# Side-chain substitutions in a minibinder against spermidine acetyltransferase

The target was a spermidine acetyltransferase from Bacillales, an enzyme that transfers acetyl groups to polyamines.

Target sequence: MRAVYLEGALVGFLVFCMKPDQDGNCWIPAVMIDEQHQGNGLGKAAMNALIQLMSSSNCTRIMIGHRPDNLAAGRLYESLGFNKVSEEGIDGEIIRLLQIS

Starting sequence of the 75-residue minibinder: SPPLVSIEPLPAKVARERAAGLGIPLSPDGSVLVVDALLPNAGRPPVRLTVYRRLDDPRRALPVVEAEGQRFRFL

Folding the sequences together gives this model.
Amino acid sequence: MRAVYLEGALVGFLVFCMKPDQDGNCWIPAVMIDEQHQGNGLGKAAMNALIQLMSSSNCTRIMIGHRPDNLAAGRLYESLGFNKVSEEGIDGEIIRLLQIS
Amino acid sequence: SPPLVSIEPLPAKVARERAAGLGIPLSPDGSVLVVDALLPNAGRPPVRLTVYRRLDDPRRALPVVEAEGQRFRFL
């Protein structure tokens, strides 16, 4: 788990696991950003930093979920290379995979 | 252009002390306290972060944030 800082200000939190599950997937259960910093690209910057960290730790398959109606999260994750792998979702969520080599 | 951020590890000692004090459920469907941290926040009150996670499903985490005058939301 990591805290996200912008010039010493706490702007977010990243919950993730770098121990692959039984199918070889590393998961990101939660990404939270300060409401007052929305629209500044902080979500993308935080996700890029996290992907770099997880990739350096032998994660080759990174999984994230989002609600279907959260179109902004869907667009962000897609722009980072997270492609849908489940249309039904677990508990009504869309699951996306980023594969690194 | 995206802003420059740093992603920092949490203070390790706080999470272990809180987890031990709450006990750990042995059930595969139980939630466990895995993080309880007080985070610095330049010029503002420190932010308390508590995270519960299911032992059998790393995709299910419940971060709870206690911050004065600051709100965090899921992407």
């Amino acid at each position: 788990m990591r805290a996200v800082y912008l010039e010493g200000a706490l702007v977010g939190f990243l919950v993730f696991c770098m121990k692959p599950d039984q199918d070889g997937n590393c998961w990101i259960p939660a990404v939270m950003i300060d409401e007052q910093h929305q629209g500044n690209g902080l979500g993308k910057a935080a996700m890029n930093a996290l992907i770099q960290l997880m990739s350096s730790s032998n994660c080759t398959r990174i999984m994230i979920g989002h609600r279907p109606d959260n179109l902004a999260a869907g667009r962000l994750y897609e722009s980072l290379g997270f492609n849908k792998v489940s249309e039904e979702g677990i508990d009504g969520e869309i699951i996306r995979l980023l594969q690194i080599s | 252009s995206p802003p420059l951020v740093s992603i920092e590890p949490l203070p390790a000692k706080v999470a272990r002390e809180r987890a031990a004090g709450l006990g750990i459920p042995l059930s595969p469907d139980g939630s466990v306290l895995v993080v309880d941290a007080l985070l610095p926040n330049a010029g503002r009150p420190p932010v308390r972060l508590t995270v519960y996670r299911r032992l059998d499903d790393p995709r299910r985490a419940l971060p709870v944030v206690e911050a004065e005058g600051q709100r965090f939301r899921f992407l």

The target site comprised exposed strand edges at Ala3 to Tyr5 and Val31 to Ile33, a nonpolar patch around Leu10, Phe13 and Met32, and a helix bearing Leu42, Ala45 and Ala49. All complex structures and effects on binding were computed rather than measured. Each variant was compared with the best design up to that point, termed the parent sequence.

## 1. P9V

Binder Pro9 lay in a loop against target Arg2. Its replacement by valine was predicted to be damaging. No reliable binding mode emerged, so a role for the proline ring in stiffening the loop could only be inferred.

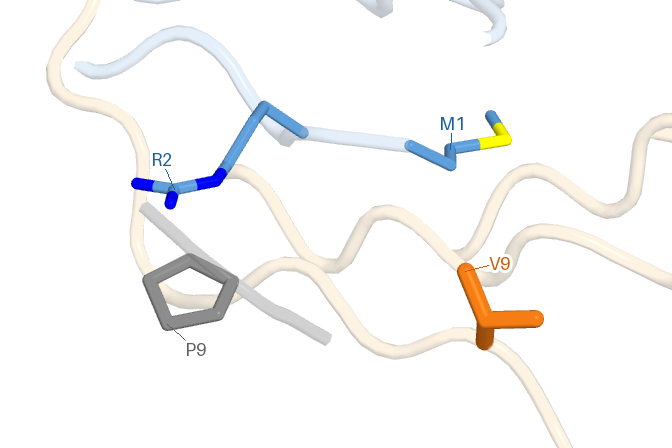
P9V beside target Met1 and Arg2, with the old side chain gray, the new one orange and target residues blue. These views use one predicted model apiece and draw its polar contacts as dashes; the text counts only contacts that most of the models share.

## 2. P3R and F74Y

In the binder's first strand, Pro3 touched target Gly41, Leu42 and Ala45; in its last, Phe74 covered target Ala30 and Met32. Predicted affinity increased greatly, and this variant became the parent sequence.

Tyr74 kept the same partners, whereas Arg3 took over from binder Ser6 the backbone pairing with target Tyr5. Binder Val35 also reached target Met1, and binder Pro58 met target Trp27. The shift in strand register, meaning which residues pair across the interface, plausibly explained the gain, although this variant did not separate the substitutions.

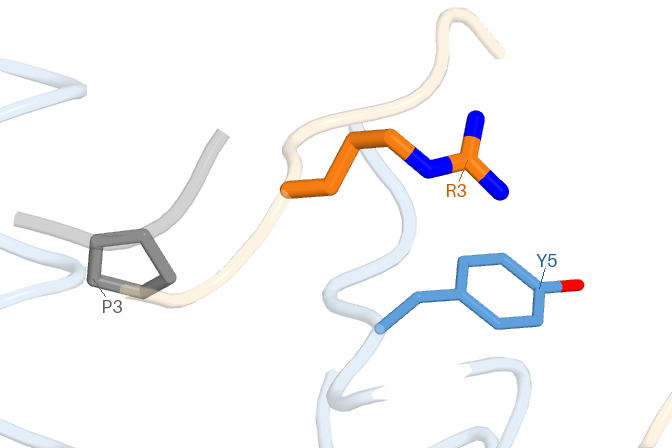
P3R beside target Tyr5.

## 3. V5N

Binder Val5, in the first strand, paired with the backbone of target Ala3 and rested against target Tyr5. Asparagine was predicted to destabilize the complex severely. The binder could not be placed with confidence, perhaps because asparagine is polar and forms strands less readily than β-branched valine.

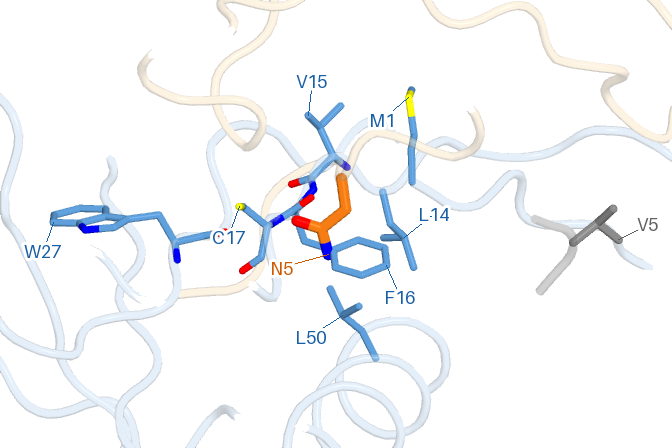
V5N with target residues including Met1, Leu14 and Val15.

## 4. S6M and I7W

At the end of the same strand, binder Ser6 hydrogen-bonded to target Arg2, while binder Ile7 paired with the backbone of target Met1 and lay against Met1 through Ala3. Predicted affinity decreased. Met6 found no consistent partner, Trp7 only grazed target Met1, and binder Val51 lost that residue. Loss of the serine hydroxyl or the bulk of the indole may have been responsible.

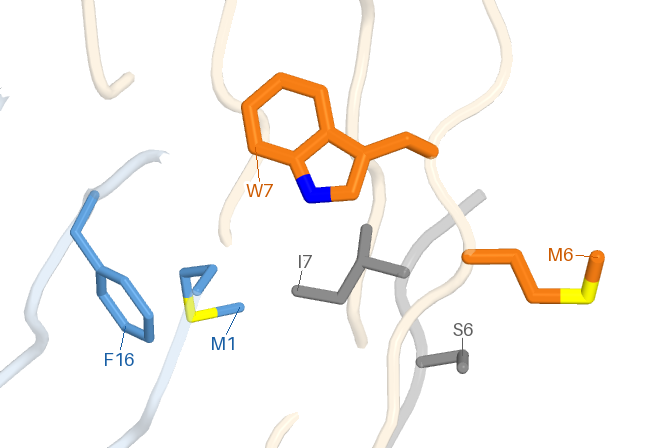
S6M and I7W with target Met1 and Phe16.

## 5. N41E

Binder loop residue Asn41 touched target Leu10 and hydrogen-bonded to its backbone. Glutamate was predicted to be highly damaging, and no dependable complex was obtained. Unlike an amide, a carboxylate cannot donate a hydrogen bond, which suggested that this position needed a donor.

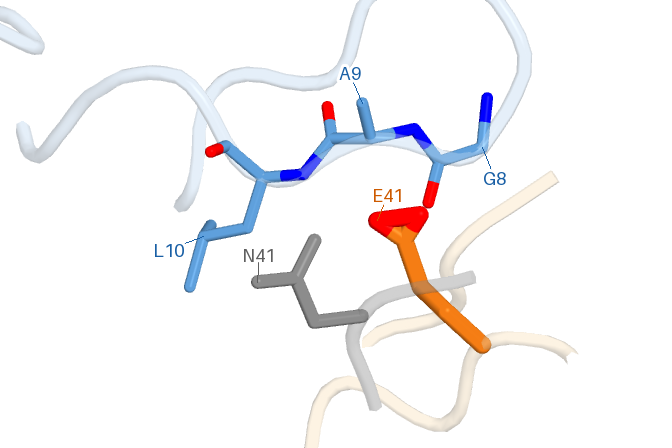
N41E beside target Gly8, Ala9 and Leu10.

## 6. R71K and R73L

Binder Arg71 and Arg73 paired with the backbones of target Glu35 and Ile33, respectively, and both formed salt bridges with Glu35. Predicted affinity fell sharply on their replacement, and the binder's placement became uncertain. One lysine apparently could not stand in for the two guanidinium groups, though either substitution might have dominated.

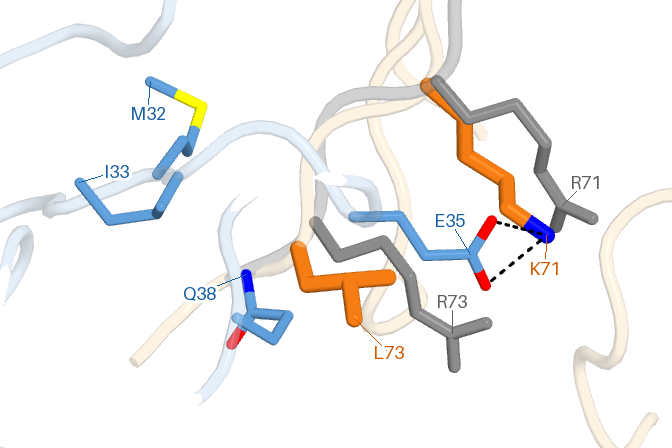
R71K and R73L near target Ile33, Glu35 and Gln38.

## 7. R71V and R73Y

The same binder arginines flanking target Glu35 were changed to valine and tyrosine. This pair was predicted to destabilize the complex greatly and gave no trustworthy geometry. Both new residues suit strands, so the loss of charge pairing seemed the likelier cause.

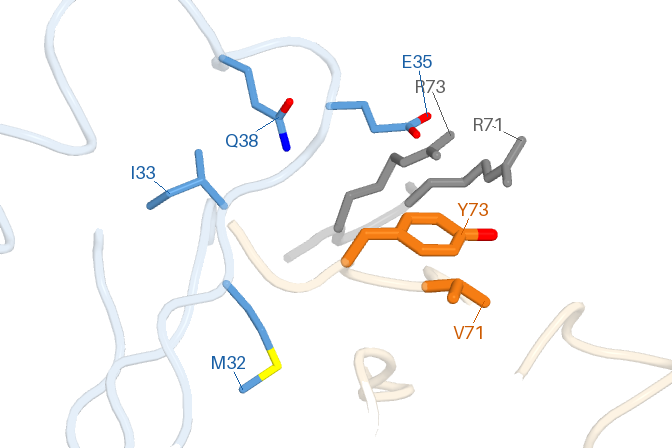
R71V and R73Y near target Ile33, Glu35 and Gln38.

## 8. R59F and Q70T

Both positions lay in binder loops: Arg59 leaned on target Trp27, and Gln70 hydrogen-bonded to target Asp34 and the Leu10 backbone. A large decrease in predicted affinity followed, with no well-defined binding mode. Threonine may have been too short to bridge the glutamine's partners, but the effect of Phe59 could not be separated.

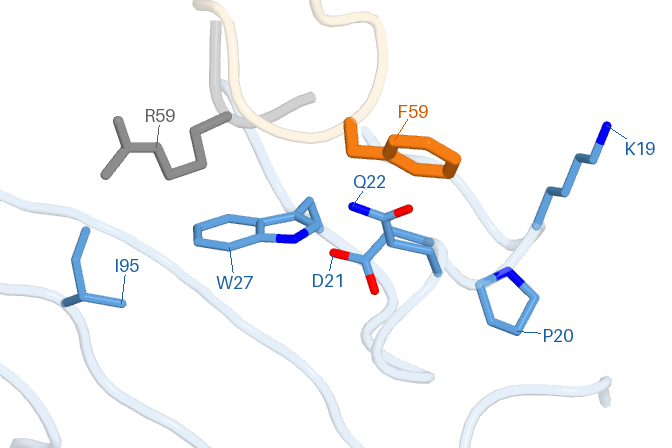
R59F with target residues including Asp21 and Trp27.

## 9. A42I

Binder Ala42, in a loop, touched target Gly8 and shared a backbone hydrogen bond with it. Isoleucine was predicted to be advantageous and entered the parent sequence. It preserved both interactions and extended to target Ala9, probably burying more nonpolar surface. The salt bridge from binder Arg71 to target Glu35 disappeared, suggesting that it was dispensable.

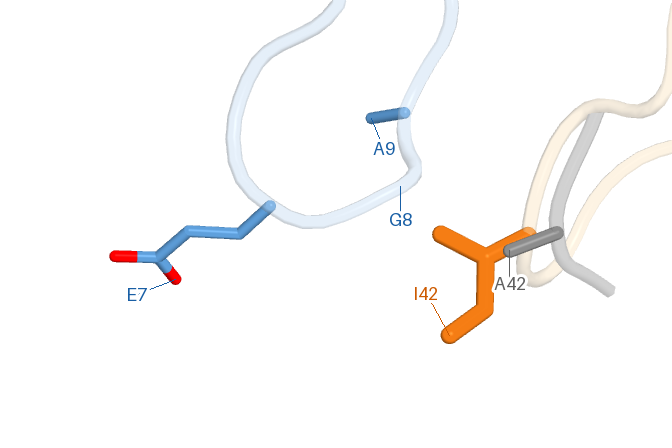
A42I beside target Glu7, Gly8 and Ala9.

## 10. R3P and L39V

Binder Arg3 paired with target Tyr5, and Leu39, in the binder's second strand, covered target Leu10 and Phe13. The combination was predicted to be severely damaging. Val39 kept its partners, but the binder shifted: Pro3 displaced binder Pro2 from the target helix, and binder Ser6 again paired with Tyr5. This return to the starting register was the probable cause.

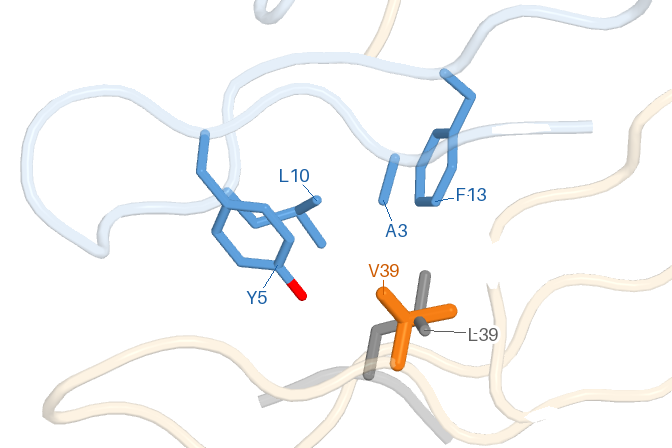
L39V with target Ala3, Tyr5, Leu10 and Phe13.

## 11. R3P and G21E

Here binder Arg3, the partner of target Tyr5, was replaced along with Gly21, a binder helix residue without persistent target contact. Predicted affinity decreased. Glu21 remained off the interface, and Pro3 retained a backbone bond to Tyr5, although binder Pro2 exchanged target Leu6 for Val4. Proline lacks an amide hydrogen and may have paired less well even in this register.

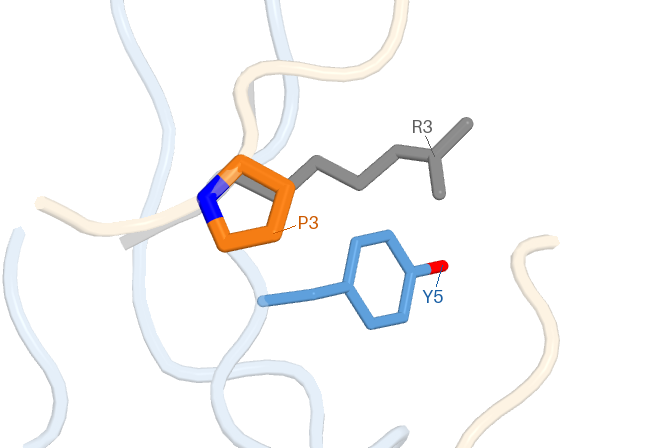
R3P beside target Tyr5.

## 12. R3P and P28A

The substitution opposite target Tyr5 was next combined with one at Pro28, a binder loop residue outside the interface. The complex was predicted to be strongly destabilized. Ala28 made no lasting contact, while Pro3 moved to target Gly41 and Leu42 and binder Ser6 reclaimed Tyr5, again implicating the register.

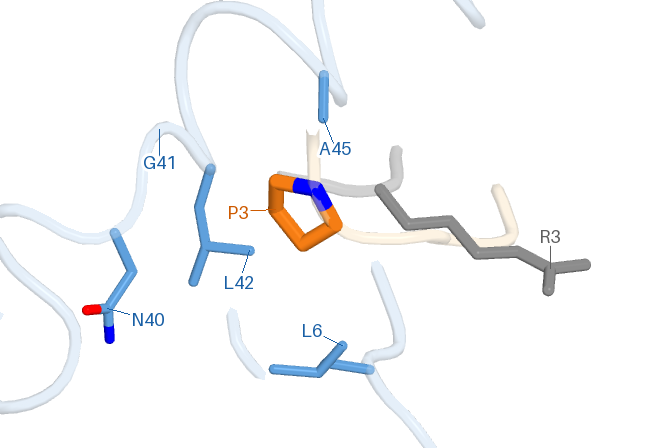
R3P with target residues including Gly41, Leu42 and Ala45.

## 13. S27P and L39V

Binder loop residue Ser27 had no regular target partner, whereas binder Leu39 sat on target Leu10 and Phe13. Predicted affinity dropped steeply. Pro27 stayed outside the interface, but the binder moved, bringing its Val39 and Ile42 to target Met1 and taking its Pro2 off the target helix. The proline might have reshaped its loop, although neither substitution was isolated.

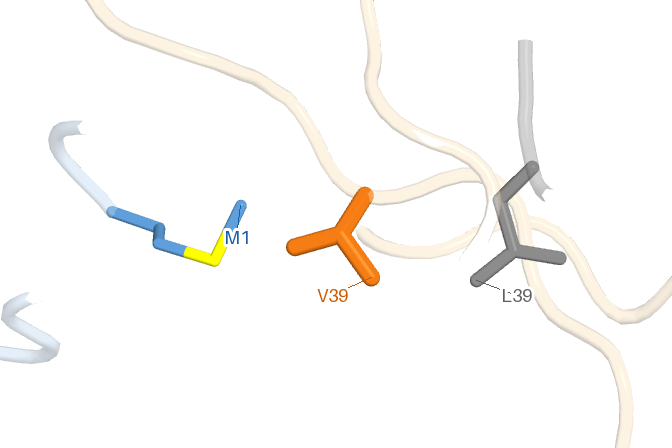
L39V beside target Met1.

## 14. P28A and L39V

This variant altered the binder's noncontacting Pro28 and shortened its Leu39 over target Leu10 and Phe13. It was predicted to be damaging. Val39 held both partners and Ala28 gained none, but binder Ile42 lost its bond to target Gly8 and its contact with Ala9. Loosening of that loop may have contributed.

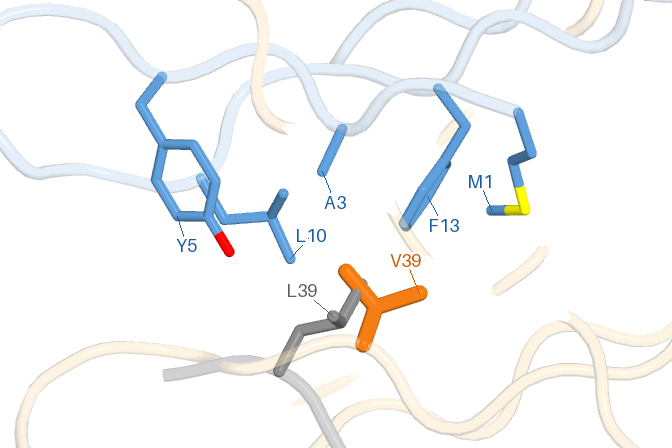
L39V with target residues including Leu10 and Phe13.

## 15. R3P

Binder Arg3, paired with target Tyr5, was now replaced alone. The predicted decrease in affinity was large. Pro3 settled on target Gly41, Leu42 and Ala45, binder Ser6 paired with Tyr5, and binder Leu4 lost target Arg2. This isolated the cost of proline, which probably favored the starting register; it did not show that arginine's charge was needed.

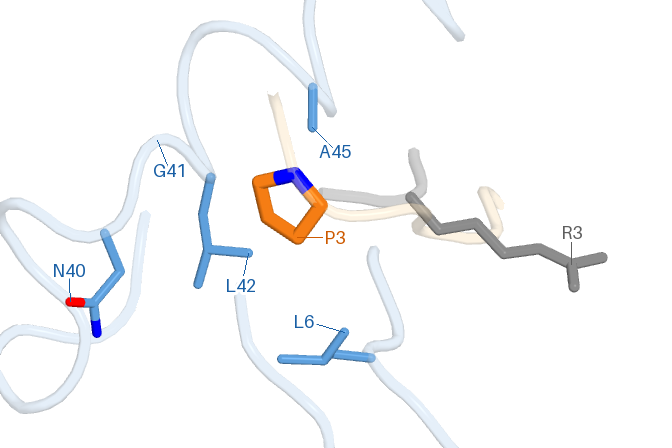
R3P with target Leu6, Asn40, Gly41, Leu42 and Ala45.

## 16. G21E and I42A

Binder Gly21 lay outside the interface, and binder Ile42 touched target Gly8 and Ala9. The substitutions were predicted to be tolerated, with essentially no change, and the parent sequence was retained. Ala42 kept the Gly8 interactions but lost Ala9, and Glu21 found no partner. Either the Ala9 contact mattered little or Glu21, better suited to a helix, compensated.

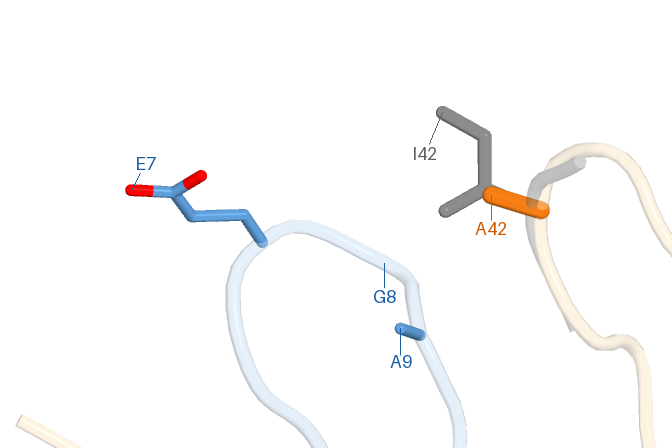
I42A beside target Glu7, Gly8 and Ala9.

## 17. L39V and Y52F

Binder Leu39 contacted target Leu10 and Phe13, while Tyr52, in the binder's third strand, had no consistent target partner. Predicted affinity increased, and both substitutions were kept.

Val39 preserved its contacts and Phe52 made none. Binder Val47 gained target Phe13 and binder Pro63 gained target Ala30, although binder Ile42 lost its bond to target Gly8. Subtle repacking of the sheet was possible, but the contacts did not clearly explain why this pair fared better than other combinations containing L39V.

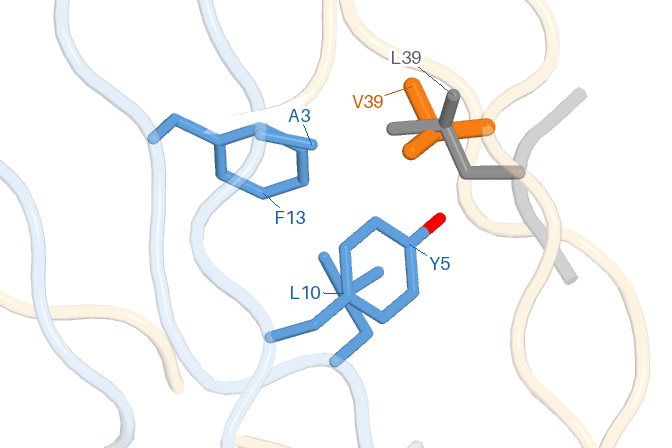
L39V with target Ala3, Tyr5, Leu10 and Phe13.

## What the predictions favored

Variant 17 ranked highest. It carried P3R, L39V, A42I, Y52F and F74Y, with a confidently modelled interface and much higher predicted affinity than the starting design.

Final sequence: SPRLVSIEPLPAKVARERAAGLGIPLSPDGSVLVVDALVPNIGRPPVRLTVFRRLDDPRRALPVVEAEGQRFRYL

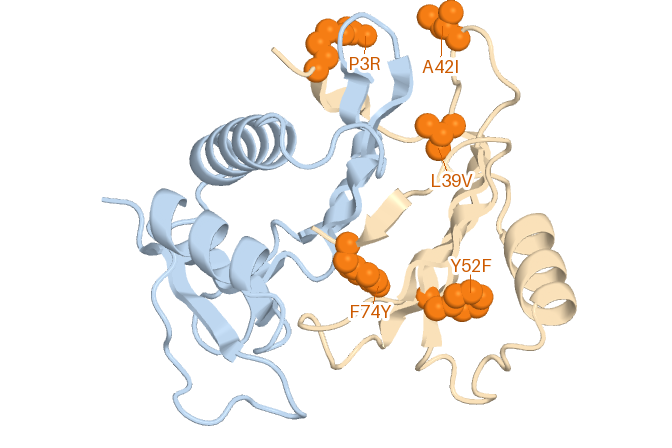
The final complex, with the target pale blue, the binder pale orange and side chains that differ from the start as orange spheres.

The predictions favored a binder that paired with both target strand edges. Binder residues 3, 5 and 7 bonded to the backbones of target Tyr5, Ala3 and Met1, placing binder Pro2 and Leu4 against the target helix. Binder residues 71, 73 and 75 paired likewise with target Glu35, Ile33 and Val31.

Between these edges, binder Val39, Val47, Leu49, Val65 and Phe72 supplied nonpolar cover for target Leu10, Phe13 and Met32. The preferred binder also had a neutral amide at 41, β-branched side chains at 5 and, less decisively, 42, and proline at 9. Paired substitutions gave weaker support for keeping its small polar Ser6, aliphatic Ile7, hydrogen-bonding Gln70, Arg59 beside target Trp27, and arginine near target Glu35. The choice of valine or leucine at 39 depended on accompanying changes.

The predictions most clearly disfavored proline at binder position 3, asparagine at 5, glutamate at 41, and the joint replacement of Arg71 and Arg73 or of Arg59 and Gln70.